The target was the sporulation initiation factor Spo0A C-terminal domain-containing protein from Oscillospiraceae.

Target sequence: MSVIYDMLRYVGVGPQYRGYRYLSVAVELVIQHGGGDVQVTKAIYPAIAQRYNTTGDCVERDIRTAIRRAWESGGQETLSALAGHPLEQRPTNRQFICLLADQLRRAAQESPVGMLWVQLLTEE

Starting minibinder sequence: NPILTRIFGVKSLLRDMKEELEELKPKASDSDKAQIDELMDEIDSLLAMADEVLTKTGDDSGIIAVIEESRPFKKKFRKFVRKVKKELQ

Here is the predicted structure of the unmutated complex.
Amino acid sequence: MSVIYDMLRYVGVGPQYRGYRYLSVAVELVIQHGGGDVQVTKAIYPAIAQRYNTTGDCVERDIRTAIRRAWESGGQETLSALAGHPLEQRPTNRQFICLLADQLRRAAQESPVGMLWVQLLTEE
Amino acid sequence: NPILTRIFGVKSLLRDMKEELEELKPKASDSDKAQIDELMDEIDSLLAMADEVLTKTGDDSGIIAVIEESRPFKKKFRKFVRKVKKELQ
């Protein structure tokens, strides 16, 4: 199970939601693009829709539903912990995706090699 | 929050290690199979500890403890896998 899936579960987004897999792909794509600029999330929905044989509107809706359900069931606390500061409002799809992507990018940059998560436990 | 994010990396590493052991086990000698099972049990224990600390928001010291306990295990794991792979060549 990937690091992204573990983070999603931690904030209350589980595999029972269709948006779970969409969010994993969305976060990965934002990391590959070097972060979440203004237009990245708009470009992501068609790419996900093509992969999963659905529409961009369905992708957007399923992501929004997963975030809303997680927020209502305790996700505010866990997402705030992940962000490192209180979140007073439920994030938009874009804000949620970019938050997770930024956390993973920053953690990868803490390694001297700027490499994969598996290297966090390497040389002492 | 870099400490919290690091535990997800540790969990991913532990699962990759377990997957490597599962792939190695059918090729290993009978004595090495027993050691592989012990290592997989230790991985499951570390994963359970990681899951436990993640149920407690803001428990940075617990997260650090899991990371620090995983380090000597990783060293033991790498040494054993190197030995077994050398035997199979």

All structures and effects on binding described here were computed, not measured.

## Trial 1

Thr5Trp/Val10Phe was predicted to impair binding severely. In the starting binder, Thr5 of helix 1 lay against target Leu104 and Ala107, while Val10 made no lasting contact. The mutant could not be placed reliably on the target. Either aromatic ring might have been too bulky, and the starting design was kept.

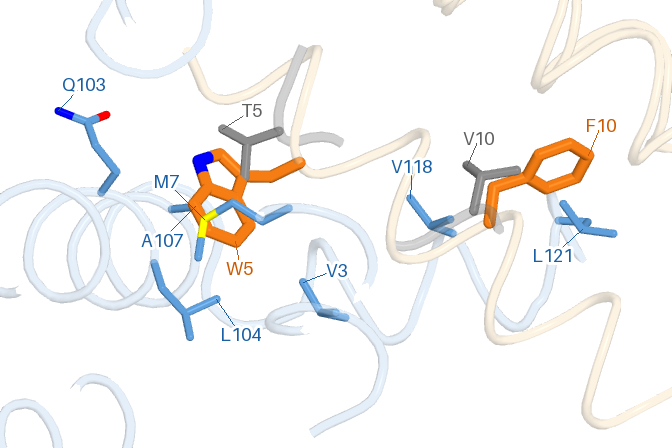
Thr5Trp/Val10Phe near target Met7, Leu104, Ala107 and Leu121, with old side chains in gray, new ones in orange and target residues in blue. These views use one predicted model apiece and draw its polar contacts as dashes; the description keeps to bonds found in a majority of the models.

## Trial 2

With Leu13Val/Arg71Met, predicted affinity rose sharply. Neither original residue had consistently reached the target. Now Val13 in helix 1 met target Leu121, and Met71 in helix 3 lay along target Leu116, Gln119 and Leu120. The binder shifted, giving up its Thr57 contact with target Glu77, while its Thr5 reached target Met7 and its Arg6 hydrogen-bonded to the backbone of target Ala107.

Flexible, nonpolar methionine plausibly suited this leucine-rich surface better than arginine, although the gain belonged to the pair. Both mutations were carried forward.

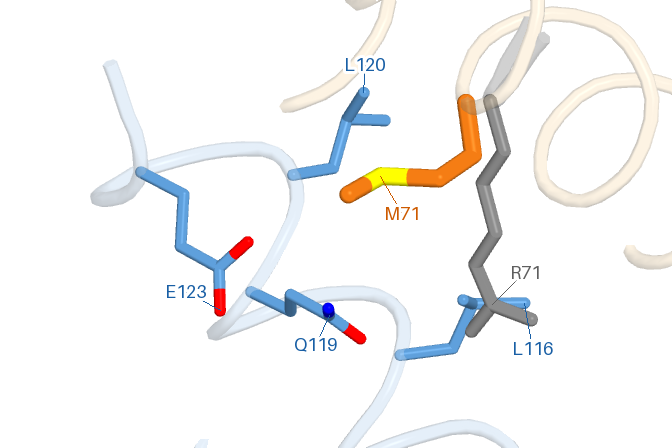
Arg71Met beside target Leu116, Gln119, Leu120 and Glu123, with the old binder superimposed on the new pose.

## Trial 3

Leu4Tyr/Ile67Arg gave a much poorer predicted binder than the best design so far. Binder Leu4 had nestled against target Tyr10, Ala81 and Leu82, and binder Ile67 against target Leu116. The mutant had no dependable binding mode. A larger ring at position 4 or a charge against nonpolar surface at position 67 could have been responsible, and the pair was discarded.

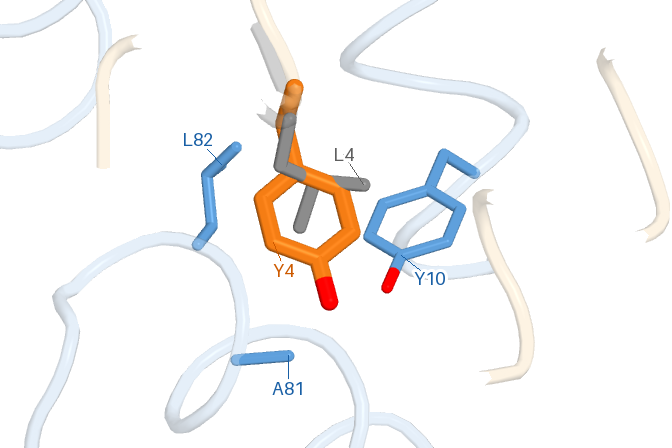
Leu4Tyr with target Tyr10, Ala81 and Leu82.

## Trial 4

Gly9Trp was predicted to be strongly deleterious. Gly9, in binder helix 1, had only grazed target Val3, Trp117 and Leu121. Tryptophan pressed against all of these and target Leu104, while binder Pro2 lost target Arg106. Added contact was thus no guarantee of improvement. Glycine probably let the helix approach closely, and it was retained.

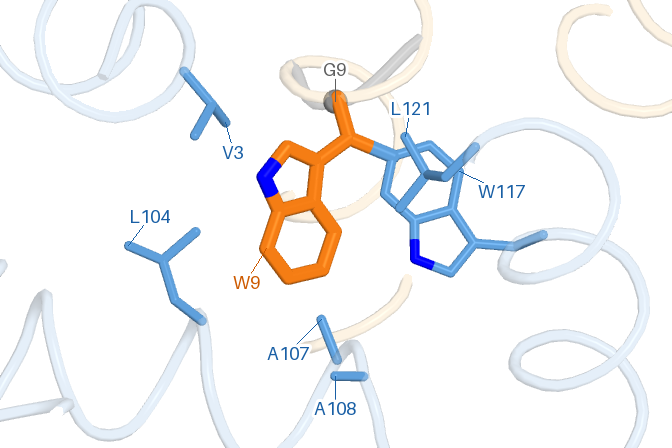
Gly9Trp among target Val3, Leu104, Trp117 and Leu121.

## Trial 5

Asp60Glu/Lys75Arg was predicted to stabilize the complex. Both positions lay in binder helix 3, and neither had made a persistent contact. Glu60 now touched target Val113, and Arg75 formed a salt bridge with target Glu123. Each mutation preserved charge while lengthening the side chain, which apparently brought the target within reach. Their separate contributions were unknown, and the double mutant became the best design so far.

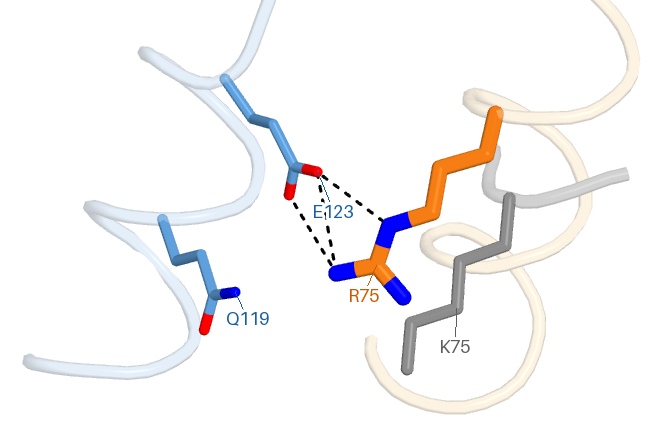
Lys75Arg with target Gln119 and Glu123.

## Trial 6

Predicted affinity fell with Arg15Lys/Glu60Leu. Binder Lys15 kept the salt bridge to target Asp6 and avoided arginine's close approach to the like-charged target Arg9. However, binder Leu60 did not hold glutamate's contact with target Val113, and binder Asn1 and Ile67 lost touch with target Leu82 and Leu120, respectively. These losses may have outweighed any relief of repulsion. Neither mutation was kept.

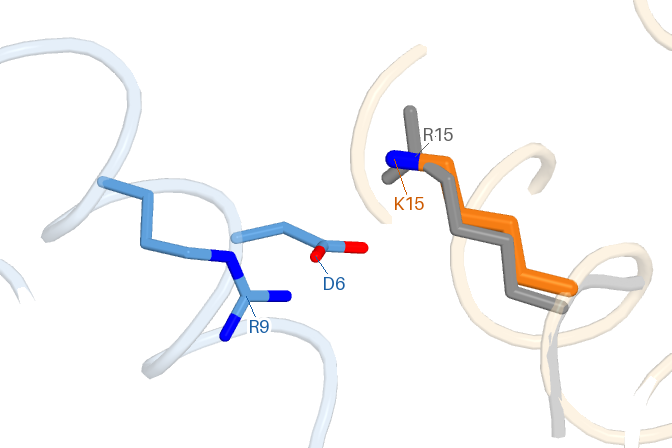
Arg15Lys with target Asp6 and Arg9.

## Trial 7

Gly9Trp/Lys74Arg was predicted to destabilize the complex greatly. Binder Trp9 lodged against target Val3, Leu104 and Val118, and binder Arg6 lost its hold on target Ala107. In helix 3, Lys74 had hydrogen-bonded to the backbone of target Leu120 and Glu123, whereas Arg74 merely rested against target Leu120 and Leu121. Because Gly9Trp alone had been heavily penalized, the effect of Lys74Arg remained uncertain. The pair was rejected.

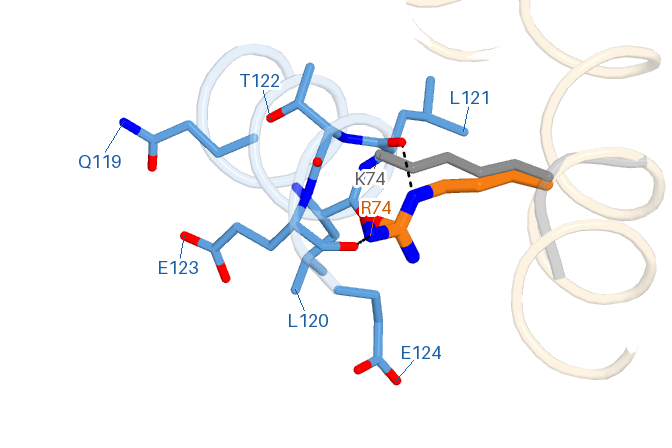
Lys74Arg near target Leu120, Leu121 and Glu123, with the old binder superimposed on the new pose.

## Trial 8

Thr5Ile made a poorer predicted binder. Isoleucine preserved threonine's contacts with target Met7, Gln103, Leu104 and Ala107 and added target Leu82 and Trp117, but binder Ser12 drew away from target Val3. The site may have been too snug for a larger residue, even a hydrophobic one, so Thr5 stayed.

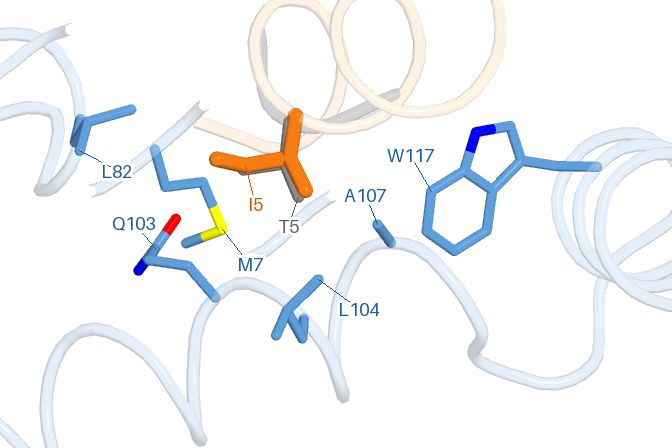
Thr5Ile surrounded by target Met7, Leu82, Gln103, Leu104, Ala107 and Trp117.

## Trial 9

Gly9Ile lowered predicted affinity steeply. Where glycine had skimmed target Val3, Trp117 and Leu121, isoleucine engaged only Val3. Binder Arg6 lost target Trp117, and binder Phe8 lost target Leu82. Together with the tryptophan results, this suggested that bulk at position 9 disturbed the seating of helix 1. Glycine again remained.

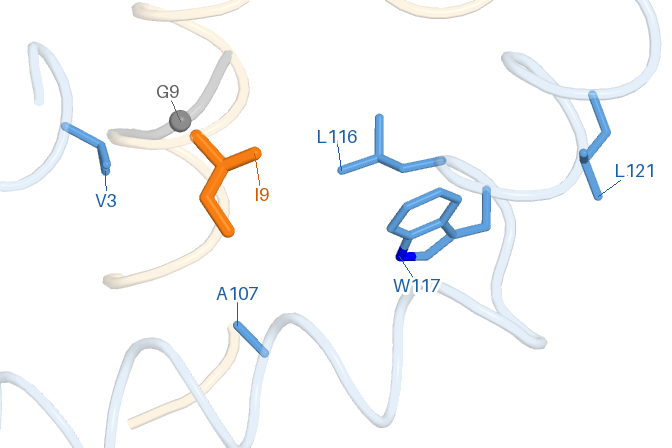
Gly9Ile facing target Val3, Trp117 and Leu121.

## Trial 10

Arg6Tyr/Ile67Trp was predicted to impair binding markedly. Binder Tyr6 reproduced arginine's contacts with target Ala107, Val113 and Trp117 and added target Gly114. Binder Ile67 had fitted against target Leu116, Trp117 and Leu120; tryptophan gained a hydrogen bond to the Leu116 backbone but lost Trp117. Binder Asn1 and Thr5 also lost contacts. One or both rings may have displaced the binder, and the pair was dropped.

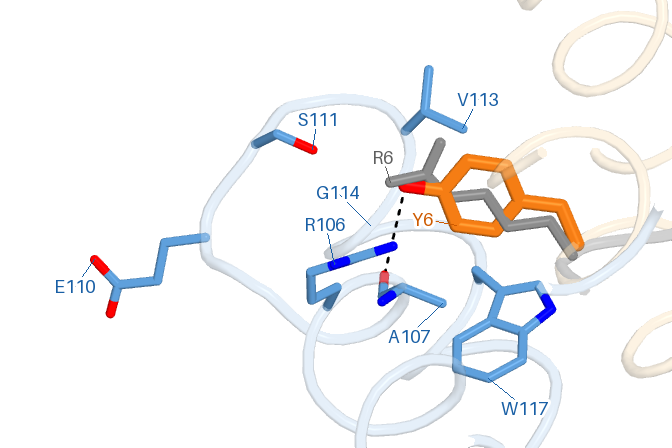
Arg6Tyr near target Ala107, Val113, Gly114 and Trp117.

## Trial 11

Asn1Glu/Arg6Asn was a far poorer predicted binder, with no trustworthy placement on the target. Asn1, just ahead of binder helix 1, had hydrogen-bonded with target Ala81, Leu82 and Gln103, while binder Arg6 had done so with target Ala107 and Trp117. Glutamate lacks asparagine's side-chain hydrogen-bond donor, and asparagine lacks arginine's reach. Either difference could have mattered, and neither mutation was adopted.

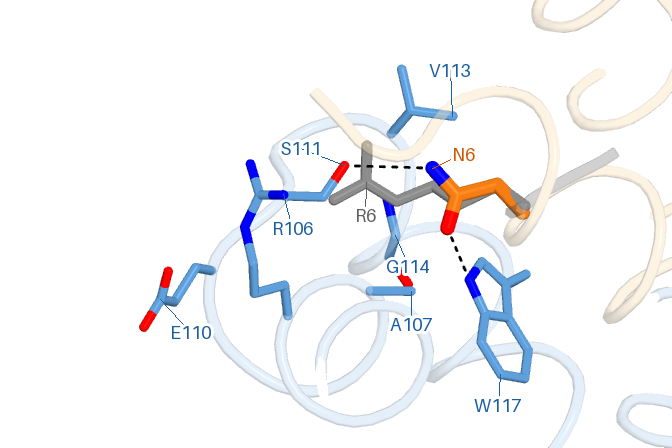
Arg6Asn near target Ala107, Val113 and Trp117.

## Trial 12

Thr5Glu was predicted to be highly deleterious. Binder Thr5 had sat among target Met7, Gln103, Leu104 and Ala107, and with glutamate no credible complex emerged. Burying a carboxylate in mostly nonpolar surroundings is costly. Like the earlier substitutions here, this one pointed to a site for a small, uncharged residue, and threonine was kept.

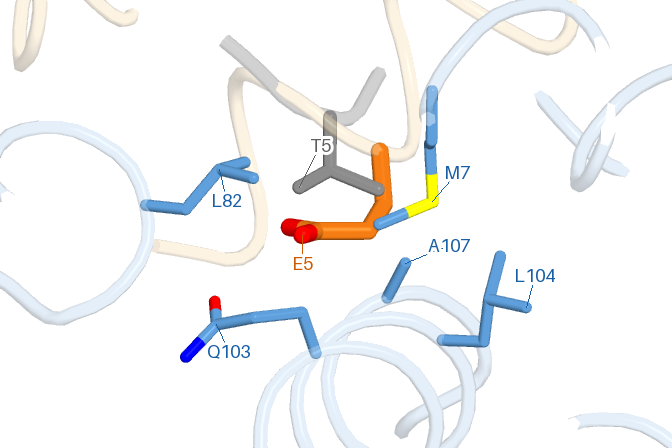
Thr5Glu among target Met7, Gln103, Leu104 and Ala107.

## Trial 13

Phe8Ile was predicted to improve binding. Binder Ile8 kept phenylalanine's contacts with target Asp6, Met7 and Tyr10, though not with target Leu82. Binder Ser12 gained a hydrogen bond to target Asp6, and binder Arg15 no longer lay close to target Arg9. The smaller side chain seemingly let helix 1 settle more favorably. This mutant became the best design so far.

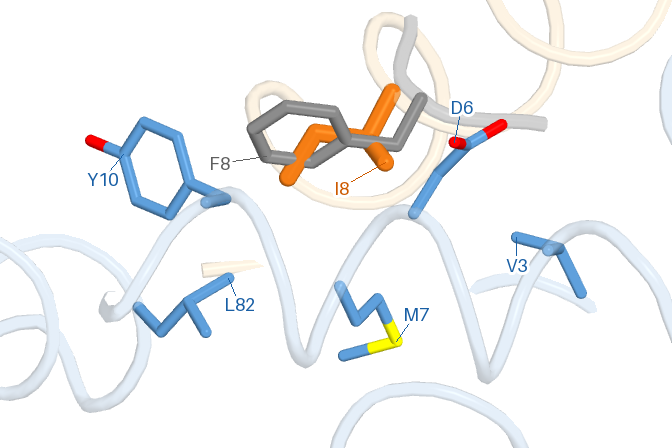
Phe8Ile against target Asp6, Met7, Tyr10 and Leu82.

## Trial 14

Asn1Arg/Leu4Gln left predicted affinity essentially unchanged. Binder Arg1 gave up asparagine's hydrogen bonds and only brushed target Ala83, Gly84 and His85. Binder Gln4 kept leucine's contacts with target Tyr10 and Leu82 but lost Ala81, while binder Pro2 gained target Ala107. The hydrogen bonds of Asn1 thus appeared dispensable in this combination. The pair offered no advantage and was not retained.

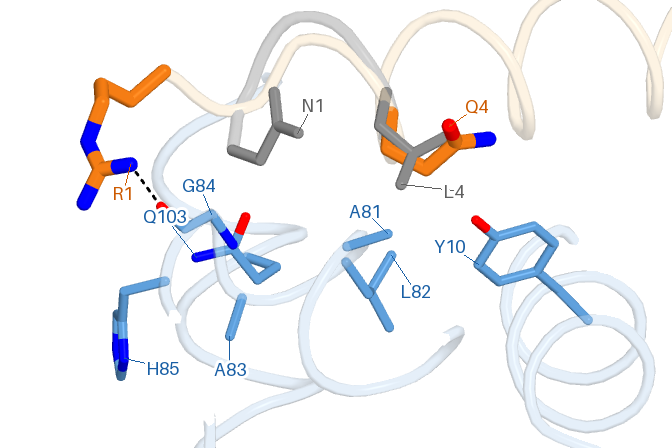
Asn1Arg/Leu4Gln near target Tyr10, Ala81, Leu82, Ala83, Gly84 and His85.

## Trial 15

Ile64Gln/Arg78Thr was predicted to be neutral. In binder helix 3, Gln64 touched target Val113 as isoleucine had, and Thr78, like arginine, scarcely reached target Glu124. Binder Arg6 gained a hydrogen bond to the backbone of target Glu110 but, along with binder Ile63, lost target Val113. Both mutated positions seemed peripheral enough to accept polar replacements. The best design so far stood.

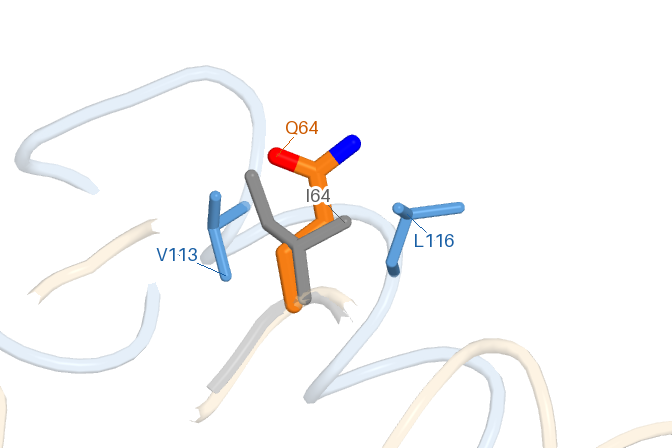
Ile64Gln with target Val113 and Leu116.

## Trial 16

Ile8Val reduced predicted affinity. Binder Val8 touched the same target residues as isoleucine, namely Asp6, Met7 and Tyr10, so the contacts did not explain the decline. Since phenylalanine had also fared less well, isoleucine may have offered the right intermediate size, and it was kept.

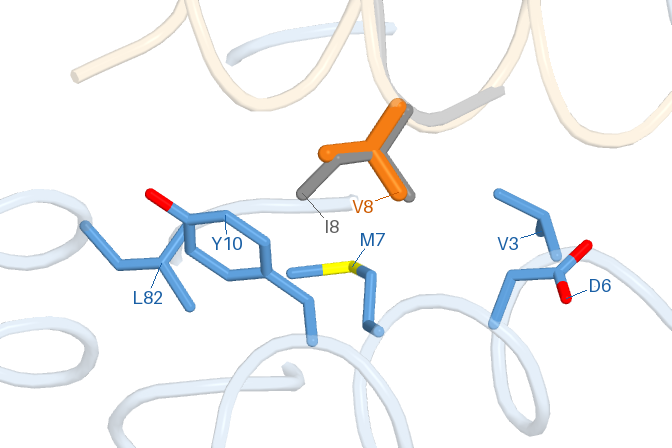
Ile8Val against target Asp6, Met7 and Tyr10.

## Trial 17

Ile64Pro was predicted to destabilize the complex. Proline still met target Val113, but binder Glu60 lost that contact and binder Asn1 lost contacts with target Ala81 and Leu82. Glutamine had been tolerated here, so the likely problem was distortion of helix 3 by proline, which cannot donate a backbone hydrogen bond. The mutation was rejected.

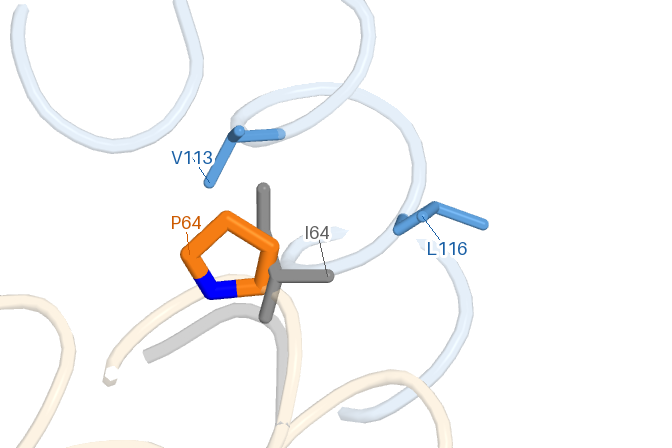
Ile64Pro with target Val113 and Leu116.

## Trial 18

Arg6Tyr/Ile67Leu had little effect on predicted binding. Binder Tyr6 again kept arginine's contacts and added target Gly114, while binder Leu67 matched isoleucine against target Leu116, Trp117 and Leu120. This implicated Trp67 more than Tyr6 in the large decline of trial 10, although the background now also included Ile8. The pair was not carried forward.

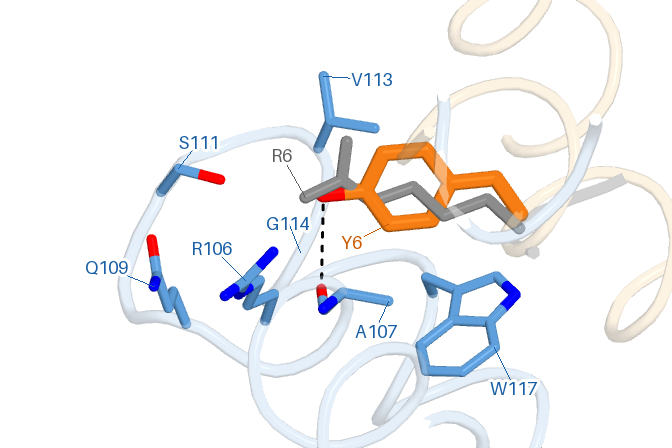
Arg6Tyr beside target Ala107, Val113, Gly114 and Trp117.

## The final design

The best design overall came from trial 13 and carried Phe8Ile/Leu13Val/Asp60Glu/Arg71Met/Lys75Arg. It was a far better predicted binder than the starting design, and its interface was modelled with confidence.

Final sequence: NPILTRIIGVKSVLRDMKEELEELKPKASDSDKAQIDELMDEIDSLLAMADEVLTKTGDESGIIAVIEESMPFKRKFRKFVRKVKKELQ

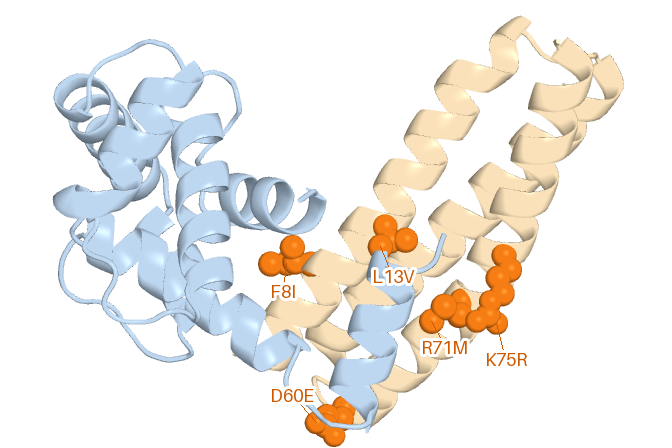
The final complex, with the target in pale blue, the binder in pale orange and side chains that differ from the start as orange spheres.

## What the predictions favored

In binder helix 1, the predictions favored close fit over bulk. Position 5 called for small, uncharged threonine against target Met7, Leu104 and Ala107, and position 9 for glycine opposite target Val3, Trp117 and Leu121. Position 8 preferred a medium-sized aliphatic residue, isoleucine, against target Asp6, Met7 and Tyr10. Position 6 accepted arginine or tyrosine along target Ala107, Val113 and Trp117.

The nonpolar stretch from target Leu116 to Leu121 was best served by moderately sized hydrophobic binder residues: Val13, Ile67 or Leu67, and Met71. Around it, the favored design placed long charged side chains, with binder Glu60 at target Val113, Lys74 at the target backbone and Arg75 at target Glu123. Most of these were tested only in pairs. Binder positions 1, 4, 64 and 78 tolerated some change.

The changes to avoid were bulk at binder positions 5 and 9, negative charge at 5, proline at 64 and, less certainly, tryptophan or arginine at 67.